# Editing a minibinder against a replicative DNA helicase

The target is the replicative DNA helicase of Bacteroides.

Target sequence: MSEIINPQDAELEEIILGSCLIESKAITLIADILRPEAFYNEKNLEIYATLQSMYRNGQKIDIITVKEELARRGKLEFIGGPYTLAHISGV

Starting binder: QSLVEKFRKLSRSERWKLAYELWHRFKKNIKFIQKARKKKEEEDEEEDEEDEEEIEEARETQAEILEELVELFLAQRNQ

Here is the predicted structure of the unmutated complex.
């Protein structure tokens, strides 16, 4: 609880991530202009970094593949498990 | 970048409301595209040129909405 984040700022981060999860071409539009460091929430930063990496490696991006890639990297629990991805995609 | 500067003139609350409206439109538009694609697959038929044009227009709209969302995000960051 070292920093208090305005909840509306966190939701905007989630909106960006959700766009990438539900529309596979979204990442192609933003990967070159939005860096992971732009995200304040470290869990959101990790999700975006994973998305960006998957895109650059030519990997298919959807909720399932991103979940599997986060699990492969040992980060799925860090971001809050599969529920976090489902929540972001529905928001 | 005139759009980012325009968004920075809005209050934080105003930017959030605009982002939420754009996100709502984004979700509706993607659901339209997904539903149309699924219908074609299930019926195993018909490339109606009007239907394909509507899908393409929806994809262009998707890109425009996403671009605005990113610019709102950058304006919110107050670079």
């Amino acid at each position: 609880m070292s920093e208090i984040i305005n909840p509306q700022d966190a939701e905007l981060e989630e909106i960006i991530l959700g766009s990438c999860l539900i529309e596979s071409k979204a990442i192609t539009l933003i990967a070159d202009i939005l860096r992971p460091e732009a995200f304040y929430n470290e869990k959101n930063l990790e999700i975006y970094a994973t998305l960006q990496s998957m895109y650059r490696n030519g990997q298919k991006i959807d909720i399932i593949t991103v979940k599997e890639e986060l699990a492969r990297r040992g980060k799925l629990e860090f971001i809050g498990g599969p529920y976090t991805l489902a929540h972001i995609s529905g928001v | 970048q005139s759009l980012v500067e325009k968004f920075r003139k809005l209050s934080r609350s105003e930017r959030w409301k605009l982002a939420y409206e754009l996100w709502h439109r984004f979700k509706k538009n993607i659901k339209f595209i997904q539903k149309a694609r699924k219908k074609k697959e299930e019926e195993d038929e018909e490339e109606d040129e009007e239907d394909e044009e509507e899908i393409e227009e929806a994809r262009e709209t998707q890109a425009e909405i996403l671009e605005e969302l990113v610019e709102l995000f950058l304006a919110q960051r107050n670079q």

None of these binders has been made or tested, so every structure and binding effect is a prediction.

## 1. What does Trp16Lys do?

The modelled interaction gets stronger, and this becomes the running best. Trp16, in the binder's second helix, lies against target Gln8 and hydrogen-bonds to target Glu11. Lysine finds no lasting partner, while binder Tyr20 now reaches Glu11. These contacts do not clearly explain the gain.

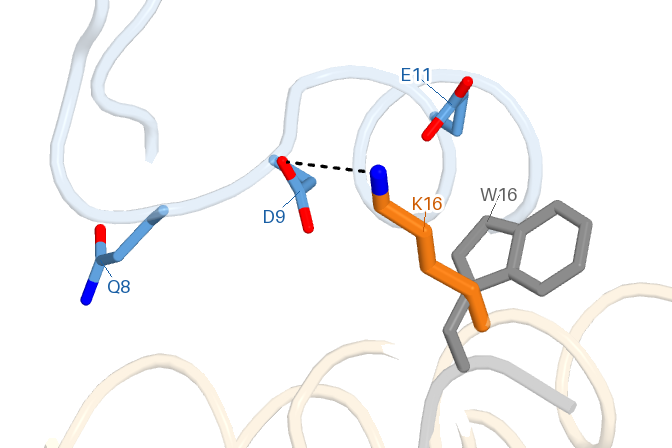
Trp16Lys near target Gln8, Asp9 and Glu11, with the old side chain gray, the new one orange and target residues blue. The close-ups each come from a single predicted structure, whose polar contacts are dashed; the text follows the consensus of the predictions, so the two can differ.

## 2. How does Lys27Ala + Gln76Leu fare?

The pair is predicted to be very harmful and is dropped. Beforehand, Lys27 grazes target Ile22, and Gln76, in the third helix, rests on target Leu12. Afterward, the binder cannot be placed reliably, and neither edit can be singled out.

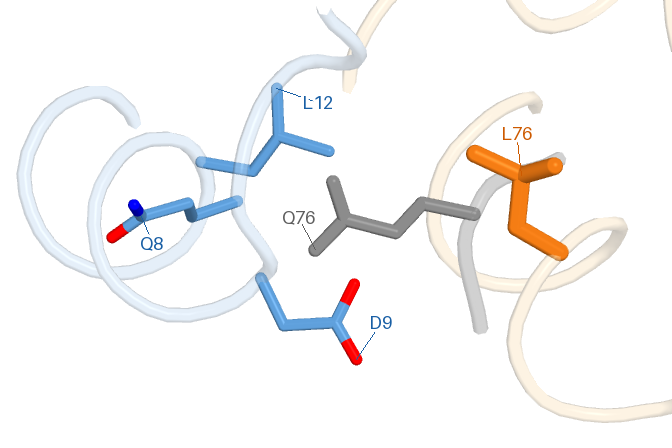
Gln76Leu beside target Gln8, Asp9 and Leu12.

## 3. What follows from Leu66Glu?

The modelled interaction gets much weaker, so leucine stays. From the third helix it contacts target Ala26 and Leu29, whereas glutamate leaves the binder's placement uncertain. Burying a charge against this nonpolar patch is probably costly.

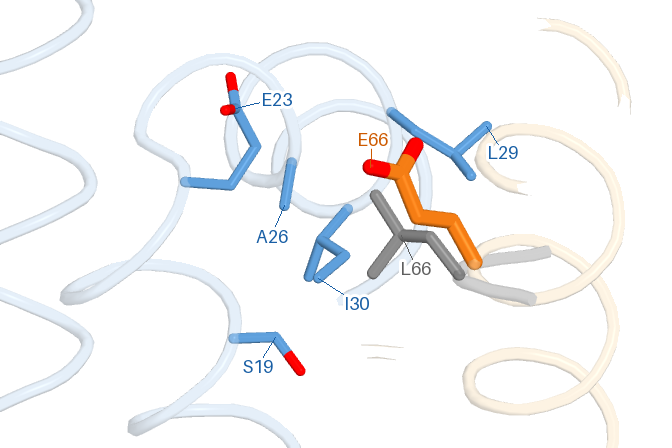
Leu66Glu with target Ala26, Leu29 and Ile30.

## 4. What comes of Lys16Tyr + Phe26Tyr?

Predicted binding hardly changes, and neither edit is kept. Tyr16 recovers tryptophan's contacts with target Gln8 and Glu11. Tyr26, in the second helix, retains phenylalanine's contacts with target Ser19, Ile22 and Glu23, adding a hydrogen bond to the Ser19 backbone. The two effects could be small or could cancel.

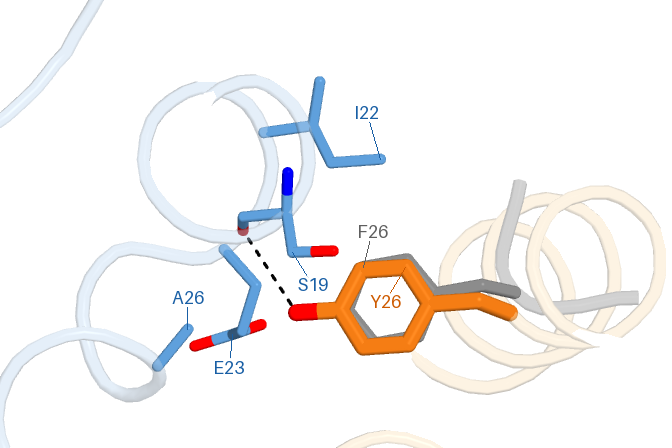
Phe26Tyr among target Ser19, Ile22 and Glu23.

## 5. How does Phe26Met compare?

The modelled interaction weakens, and Phe26 remains. Methionine reaches target Ser19 but loses Ile22 and Glu23, suggesting that a flexible chain covers this surface less well than a ring. Elsewhere, binder Val70 leaves target Ile33, and binder Arg77 gains a hydrogen bond to target Glu37's backbone.

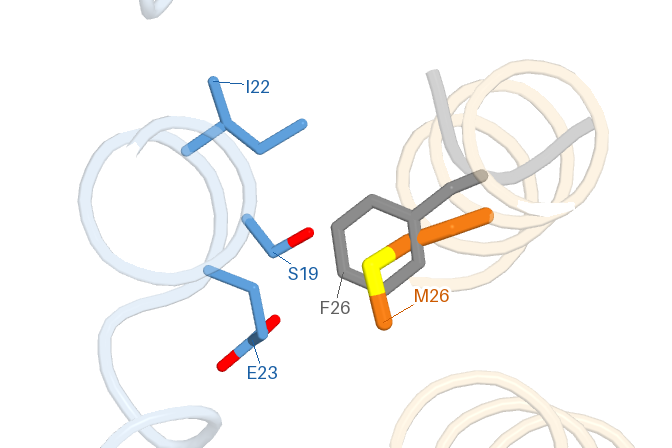
Phe26Met facing target Ser19, Ile22 and Glu23.

## 6. What happens with Phe26Asn + Asn78His?

Predicted to be harmful, the pair is discarded. No dependable arrangement of the complex emerges. Losing the ring against target Ser19, Ile22 and Glu23 is a plausible cause, since binder Asn78 has no stable contact to lose, but the edits are not separated.

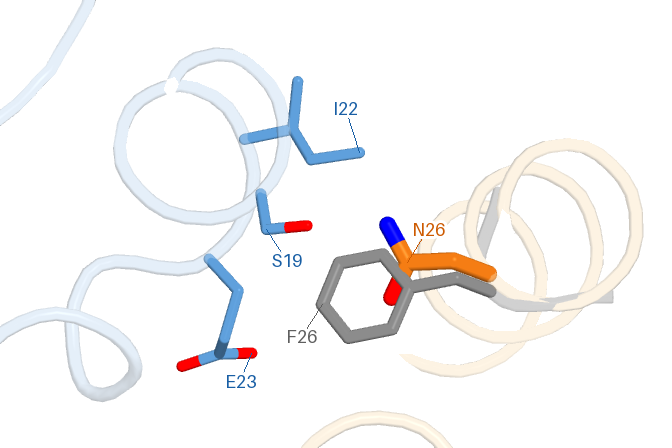
Phe26Asn, overlaid on the earlier design's pose, near target Ser19, Ile22 and Glu23.

## 7. What is the effect of Lys16Thr?

It is predicted to be harmless but no help, so Lys16 stays. Threonine and binder Arg12 both pick up contact with target Gln8, which apparently adds little.

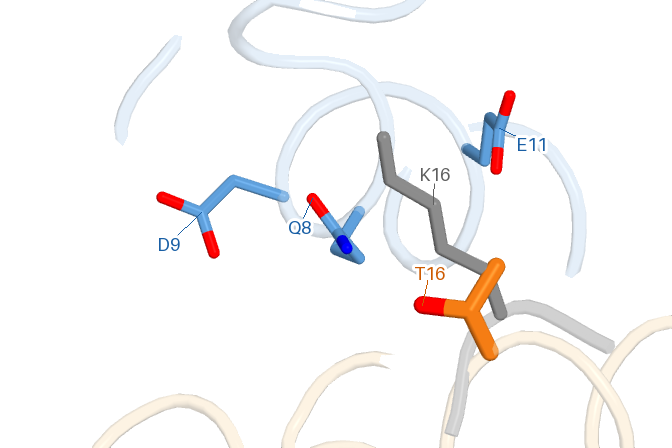
Lys16Thr near target Gln8, Asp9 and Glu11.

## 8. Where does Leu74Tyr lead?

The modelled interaction holds about level, leaving the running best unchanged. Leu74, in the third helix, touches target Ile33 and Leu34. Tyrosine meets target Leu34 and Ala38 and hydrogen-bonds to the Ile33 backbone, seemingly an even trade.

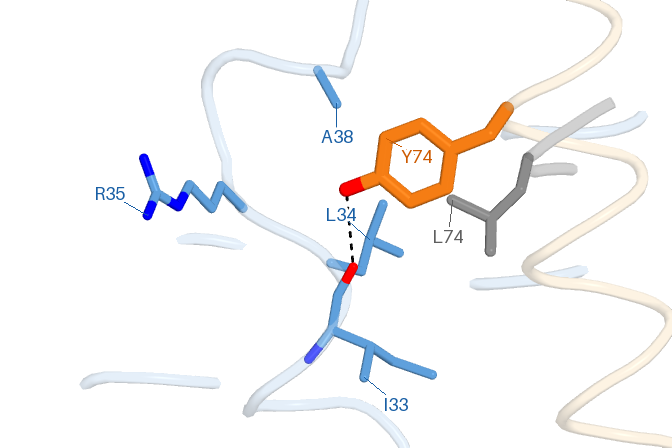
Leu74Tyr beside target Ile33, Leu34 and Ala38.

## 9. How does Ile30Tyr turn out?

It strengthens the modelled interaction and is carried forward. This second-helix position still lies against target Ile22, and tyrosine adds a hydrogen bond to that residue's backbone, which isoleucine's side chain cannot make. That may explain the gain, though binder Lys16 also comes into contact with target Glu11.

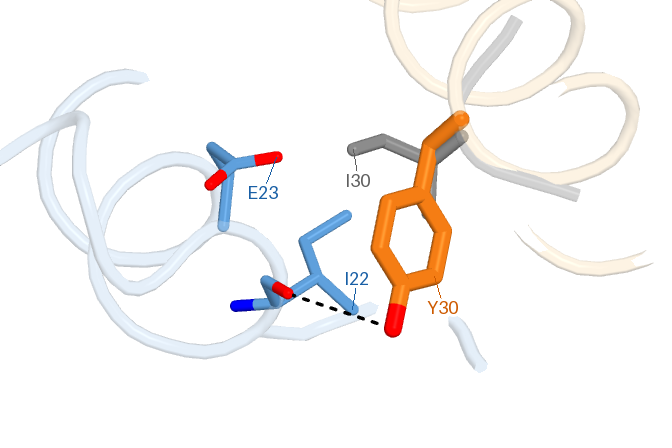
Ile30Tyr with target Ile22 and Glu23.

## 10. What does Leu66Ile + Arg77Val change?

The pair is predicted to be helpful and joins the running best. Ile66 keeps target Ala26 and Leu29 and adds Ile30. Val77 only brushes target Ala38, giving up arginine's hydrogen bond to its backbone. Improved nonpolar packing may outweigh that loss, but neither edit is tried alone.

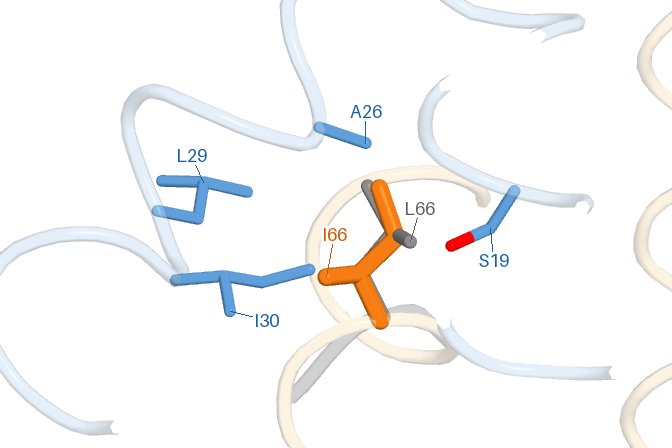
Leu66Ile against target Ala26, Leu29 and Ile30.

## 11. What does Phe26Tyr do alone?

The modelled interaction gets weaker, so the edit is dropped. Tyrosine hydrogen-bonds to target Ser19's backbone but loses contact with target Glu23, and binder Lys16 leaves target Glu11. The hydroxyl may hold the ring in a less useful position.

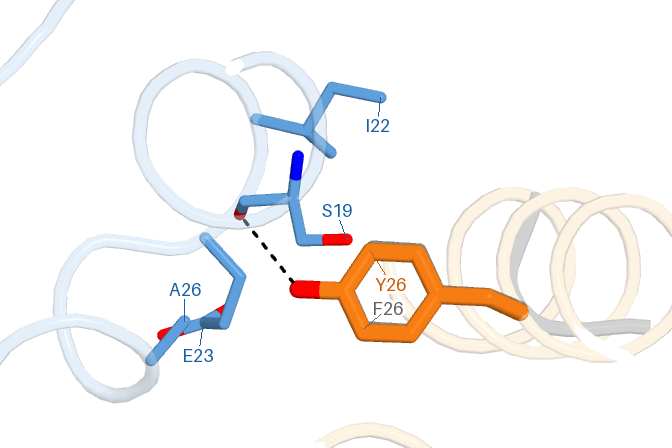
Phe26Tyr near target Ser19, Ile22, Glu23 and Ala26.

## 12. How does Gln62Glu fare?

Predicted to be helpful, it is kept. Gln62, in the third helix, scarcely reaches target Glu23, whereas glutamate settles against it. Neighboring negative charges should repel, so this contact is an incomplete explanation. A salt bridge gained between binder Arg12 and target Asp9 may contribute.

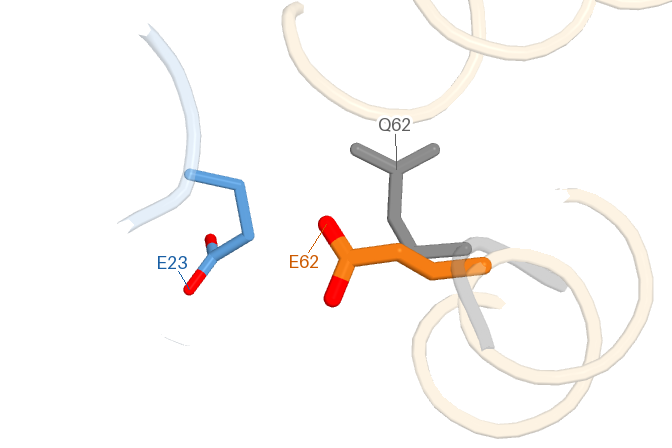
Gln62Glu next to target Glu23.

## 13. What comes of Tyr20Arg + Trp23Asn + His24Lys?

The modelled interaction grows stronger, and all three second-helix edits enter the running best. Tyr20 contacts target Glu11 and Ile15, while positively charged Arg20 forms a salt bridge with Glu11. Asn23 keeps target Ile15, gives up tryptophan's contacts with target Gly18, Ser19 and Ile22, and hydrogen-bonds to target Val91's backbone. Position 24 has no lasting partner either way.

Binder Lys27 also gains a hydrogen bond to target Gly90's backbone, while binder Lys16 loses a salt bridge to target Glu11 and binder Phe73 leaves target Ile16. The new polar pairings may drive the gain, but credit belongs to the set.

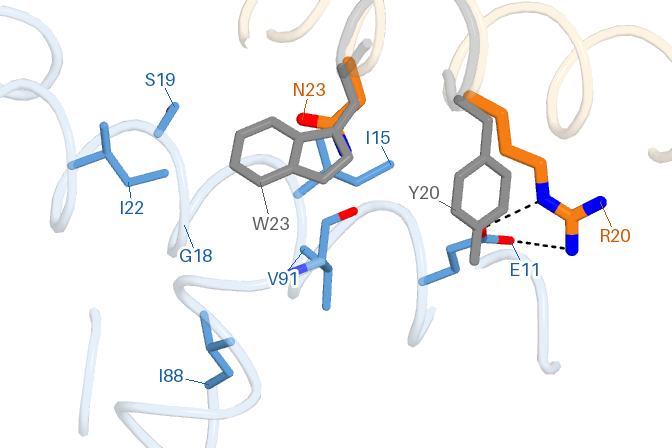
Trp23Asn and Tyr20Arg with target Glu11, Ile15 and Val91.

## 14. What follows from Tyr30Val + Arg59Glu + Val77Ile?

The set is predicted to be very harmful and is discarded. The binder shifts, with Val30 merely grazing target Ile22 and Ile77 loosening contact with target Ala38. Tyrosine's hydrogen bond disappears, as does Arg59's salt bridge to target Glu23; Glu59 just brushes target Lys25. Reversing that charge plausibly hurts, though its share is unknown.

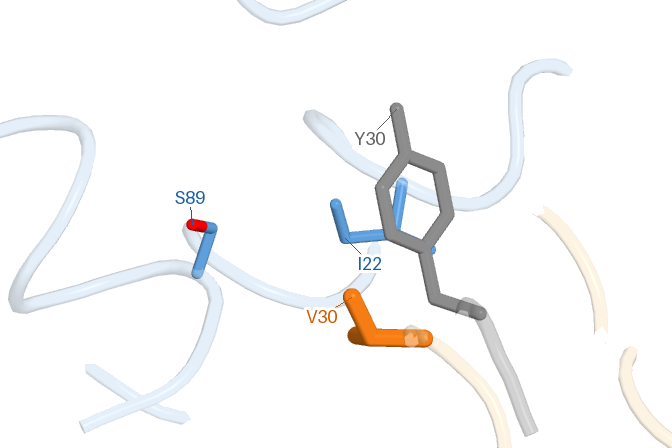
Tyr30Val near target Ile22 and Ser89, with the old binder overlaid on the new pose.

## 15. How does Phe26Tyr behave in the current running best?

The modelled interaction becomes far weaker, and phenylalanine stays. Tyrosine again hydrogen-bonds to target Ser19's backbone, but both it and binder Glu62 lose target Glu23. That packing appears more valuable than the added bond.

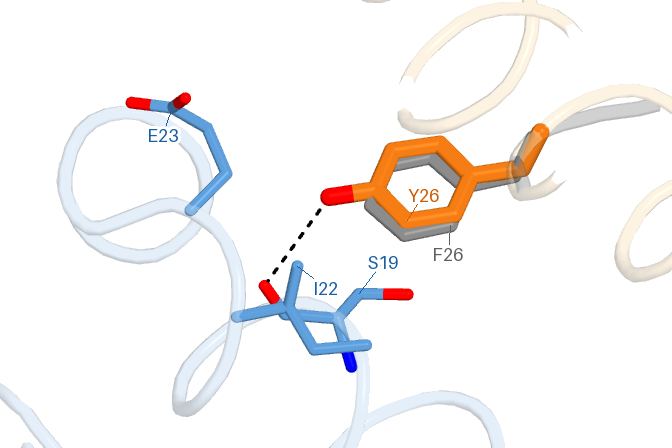
Phe26Tyr beside target Ser19, Ile22 and Glu23.

## 16. What about Phe26Tyr + Gln34Lys + Arg37Glu?

This combination is predicted to be harmful and is not kept. Tyr26 makes the same trade of target Glu23 for a bond to target Ser19. Binder positions 34 and 37, farther along the second helix, have no stable target contact before or after.

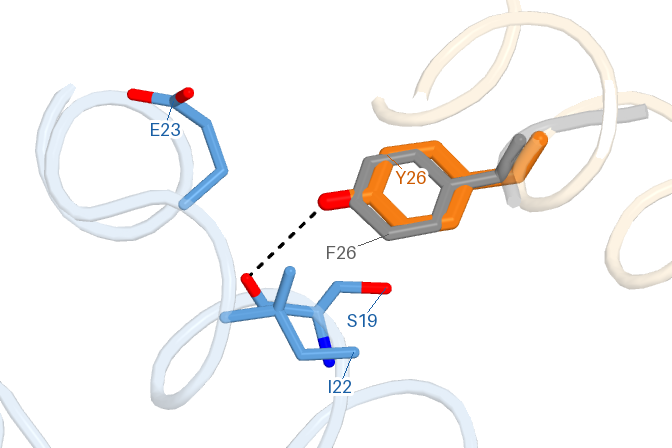
Phe26Tyr facing target Ser19, Ile22 and Glu23.

## 17. What does Gln34Lys do by itself?

It greatly weakens the modelled interaction, so Gln34 remains. Neither side chain holds on to the target, yet the binder moves. The contacts explain neither this loss nor why the previous combination suffers less.

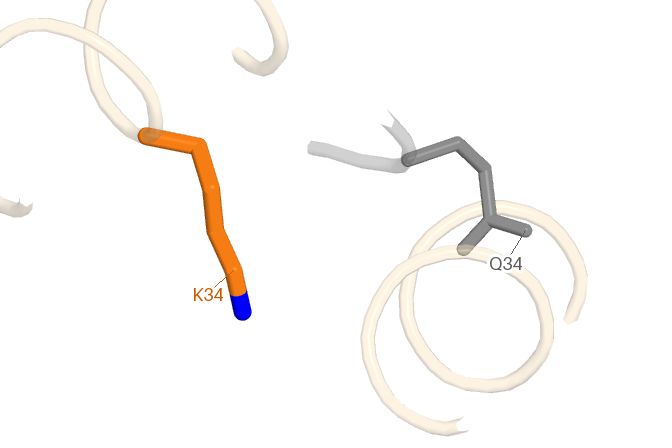
Gln34Lys, with the old binder overlaid on the new pose and no target residue near enough to draw.

## 18. How does Asn23Gln + Phe26Asn + Glu67Ile compare?

The modelled interaction gets much weaker, and the running best stands. Gln23 keeps target Ile15 but loses the bond to target Val91. Asn26 hydrogen-bonds to target Ser19 but leaves Glu23, while Ile67 sits more firmly on target Leu29.

Binder Ile66, Val70 and Phe73 gain packing, but binder Arg20 loses its packing on target Glu11, and binder Lys27 and Tyr30 lose their bonds to the target backbone. Third-helix gains seemingly cannot offset second-helix losses.

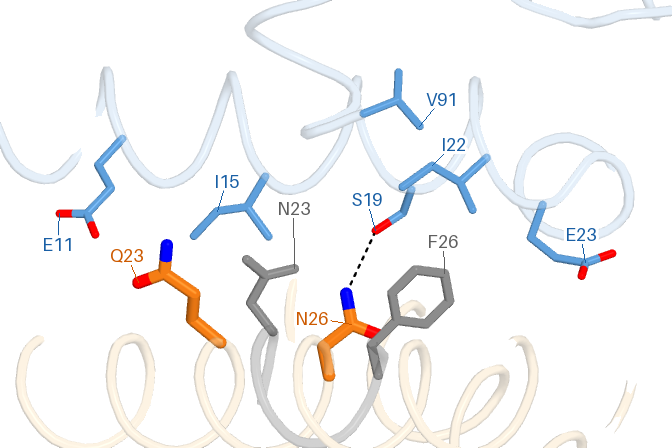
Phe26Asn and Asn23Gln with target Ile15, Ser19, Glu23 and Val91.

## 19. What happens with Leu72Ile?

The edit is predicted to be very harmful and is dropped. Leu72, in the third helix, rests on target Leu12; with isoleucine, the binder has no reliable placement. Branching nearer the backbone may disturb the fit or the helix.

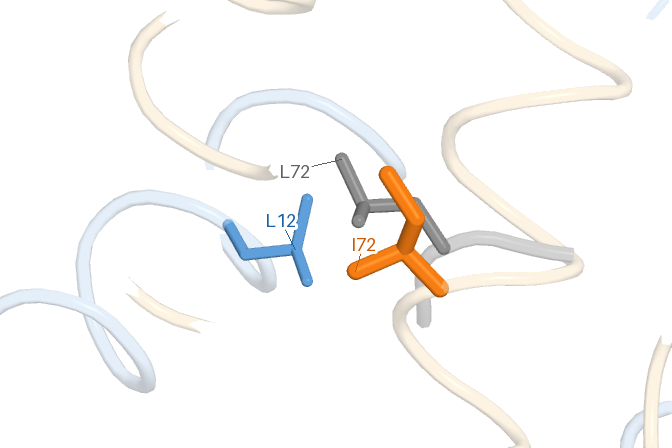
Leu72Ile beside target Leu12.

## The resulting design

The overall best comes from trial 13 and carries Trp16Lys + Tyr20Arg + Trp23Asn + His24Lys + Ile30Tyr + Gln62Glu + Leu66Ile + Arg77Val. Its modelled interaction is far stronger than the starting binder's, and its interface is predicted with confidence.

Final binder: QSLVEKFRKLSRSERKKLARELNKRFKKNYKFIQKARKKKEEEDEEEDEEDEEEIEEARETEAEIIEELVELFLAQVNQ

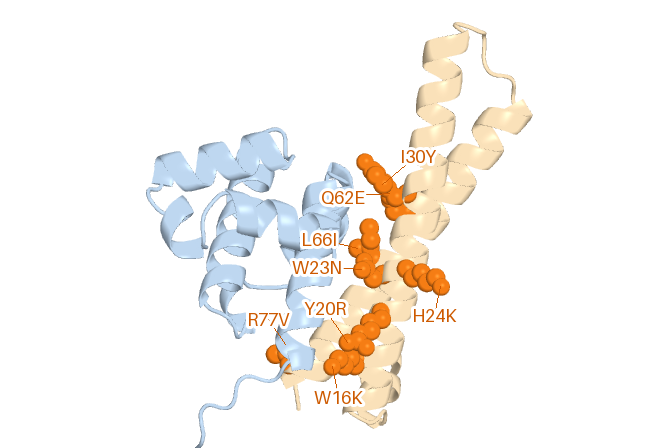
The whole final complex, with the target pale blue, the binder pale orange and side chains that differ from the start as orange spheres.

## What this target wants from a binder

The predictions favor a nonpolar face on the binder's third helix. Ile66 covers target Ala26, Leu29 and Ile30, Leu72 meets target Leu12, and Phe73 nestles among target Leu12, Glu13, Leu34, Ala38 and Phe39. Binder Leu69, Val70, Leu74 and Val77 extend that face.

On the second helix, they favor phenylalanine at 26, against target Ser19 and Glu23, and tyrosine at 30, bonded to target Ile22's backbone. Polar partners complete the interface, though none is tested alone: binder Arg20 and Arg59 pair with target Glu11 and Glu23, binder Asn23 and Lys27 with the backbone of target Val91 and Gly90, and binder Gln76 with target Asp9.

The predictions argue against glutamate at 66, isoleucine at 72, lysine at 34 and the replacements tried for Phe26, even those that add a hydrogen bond.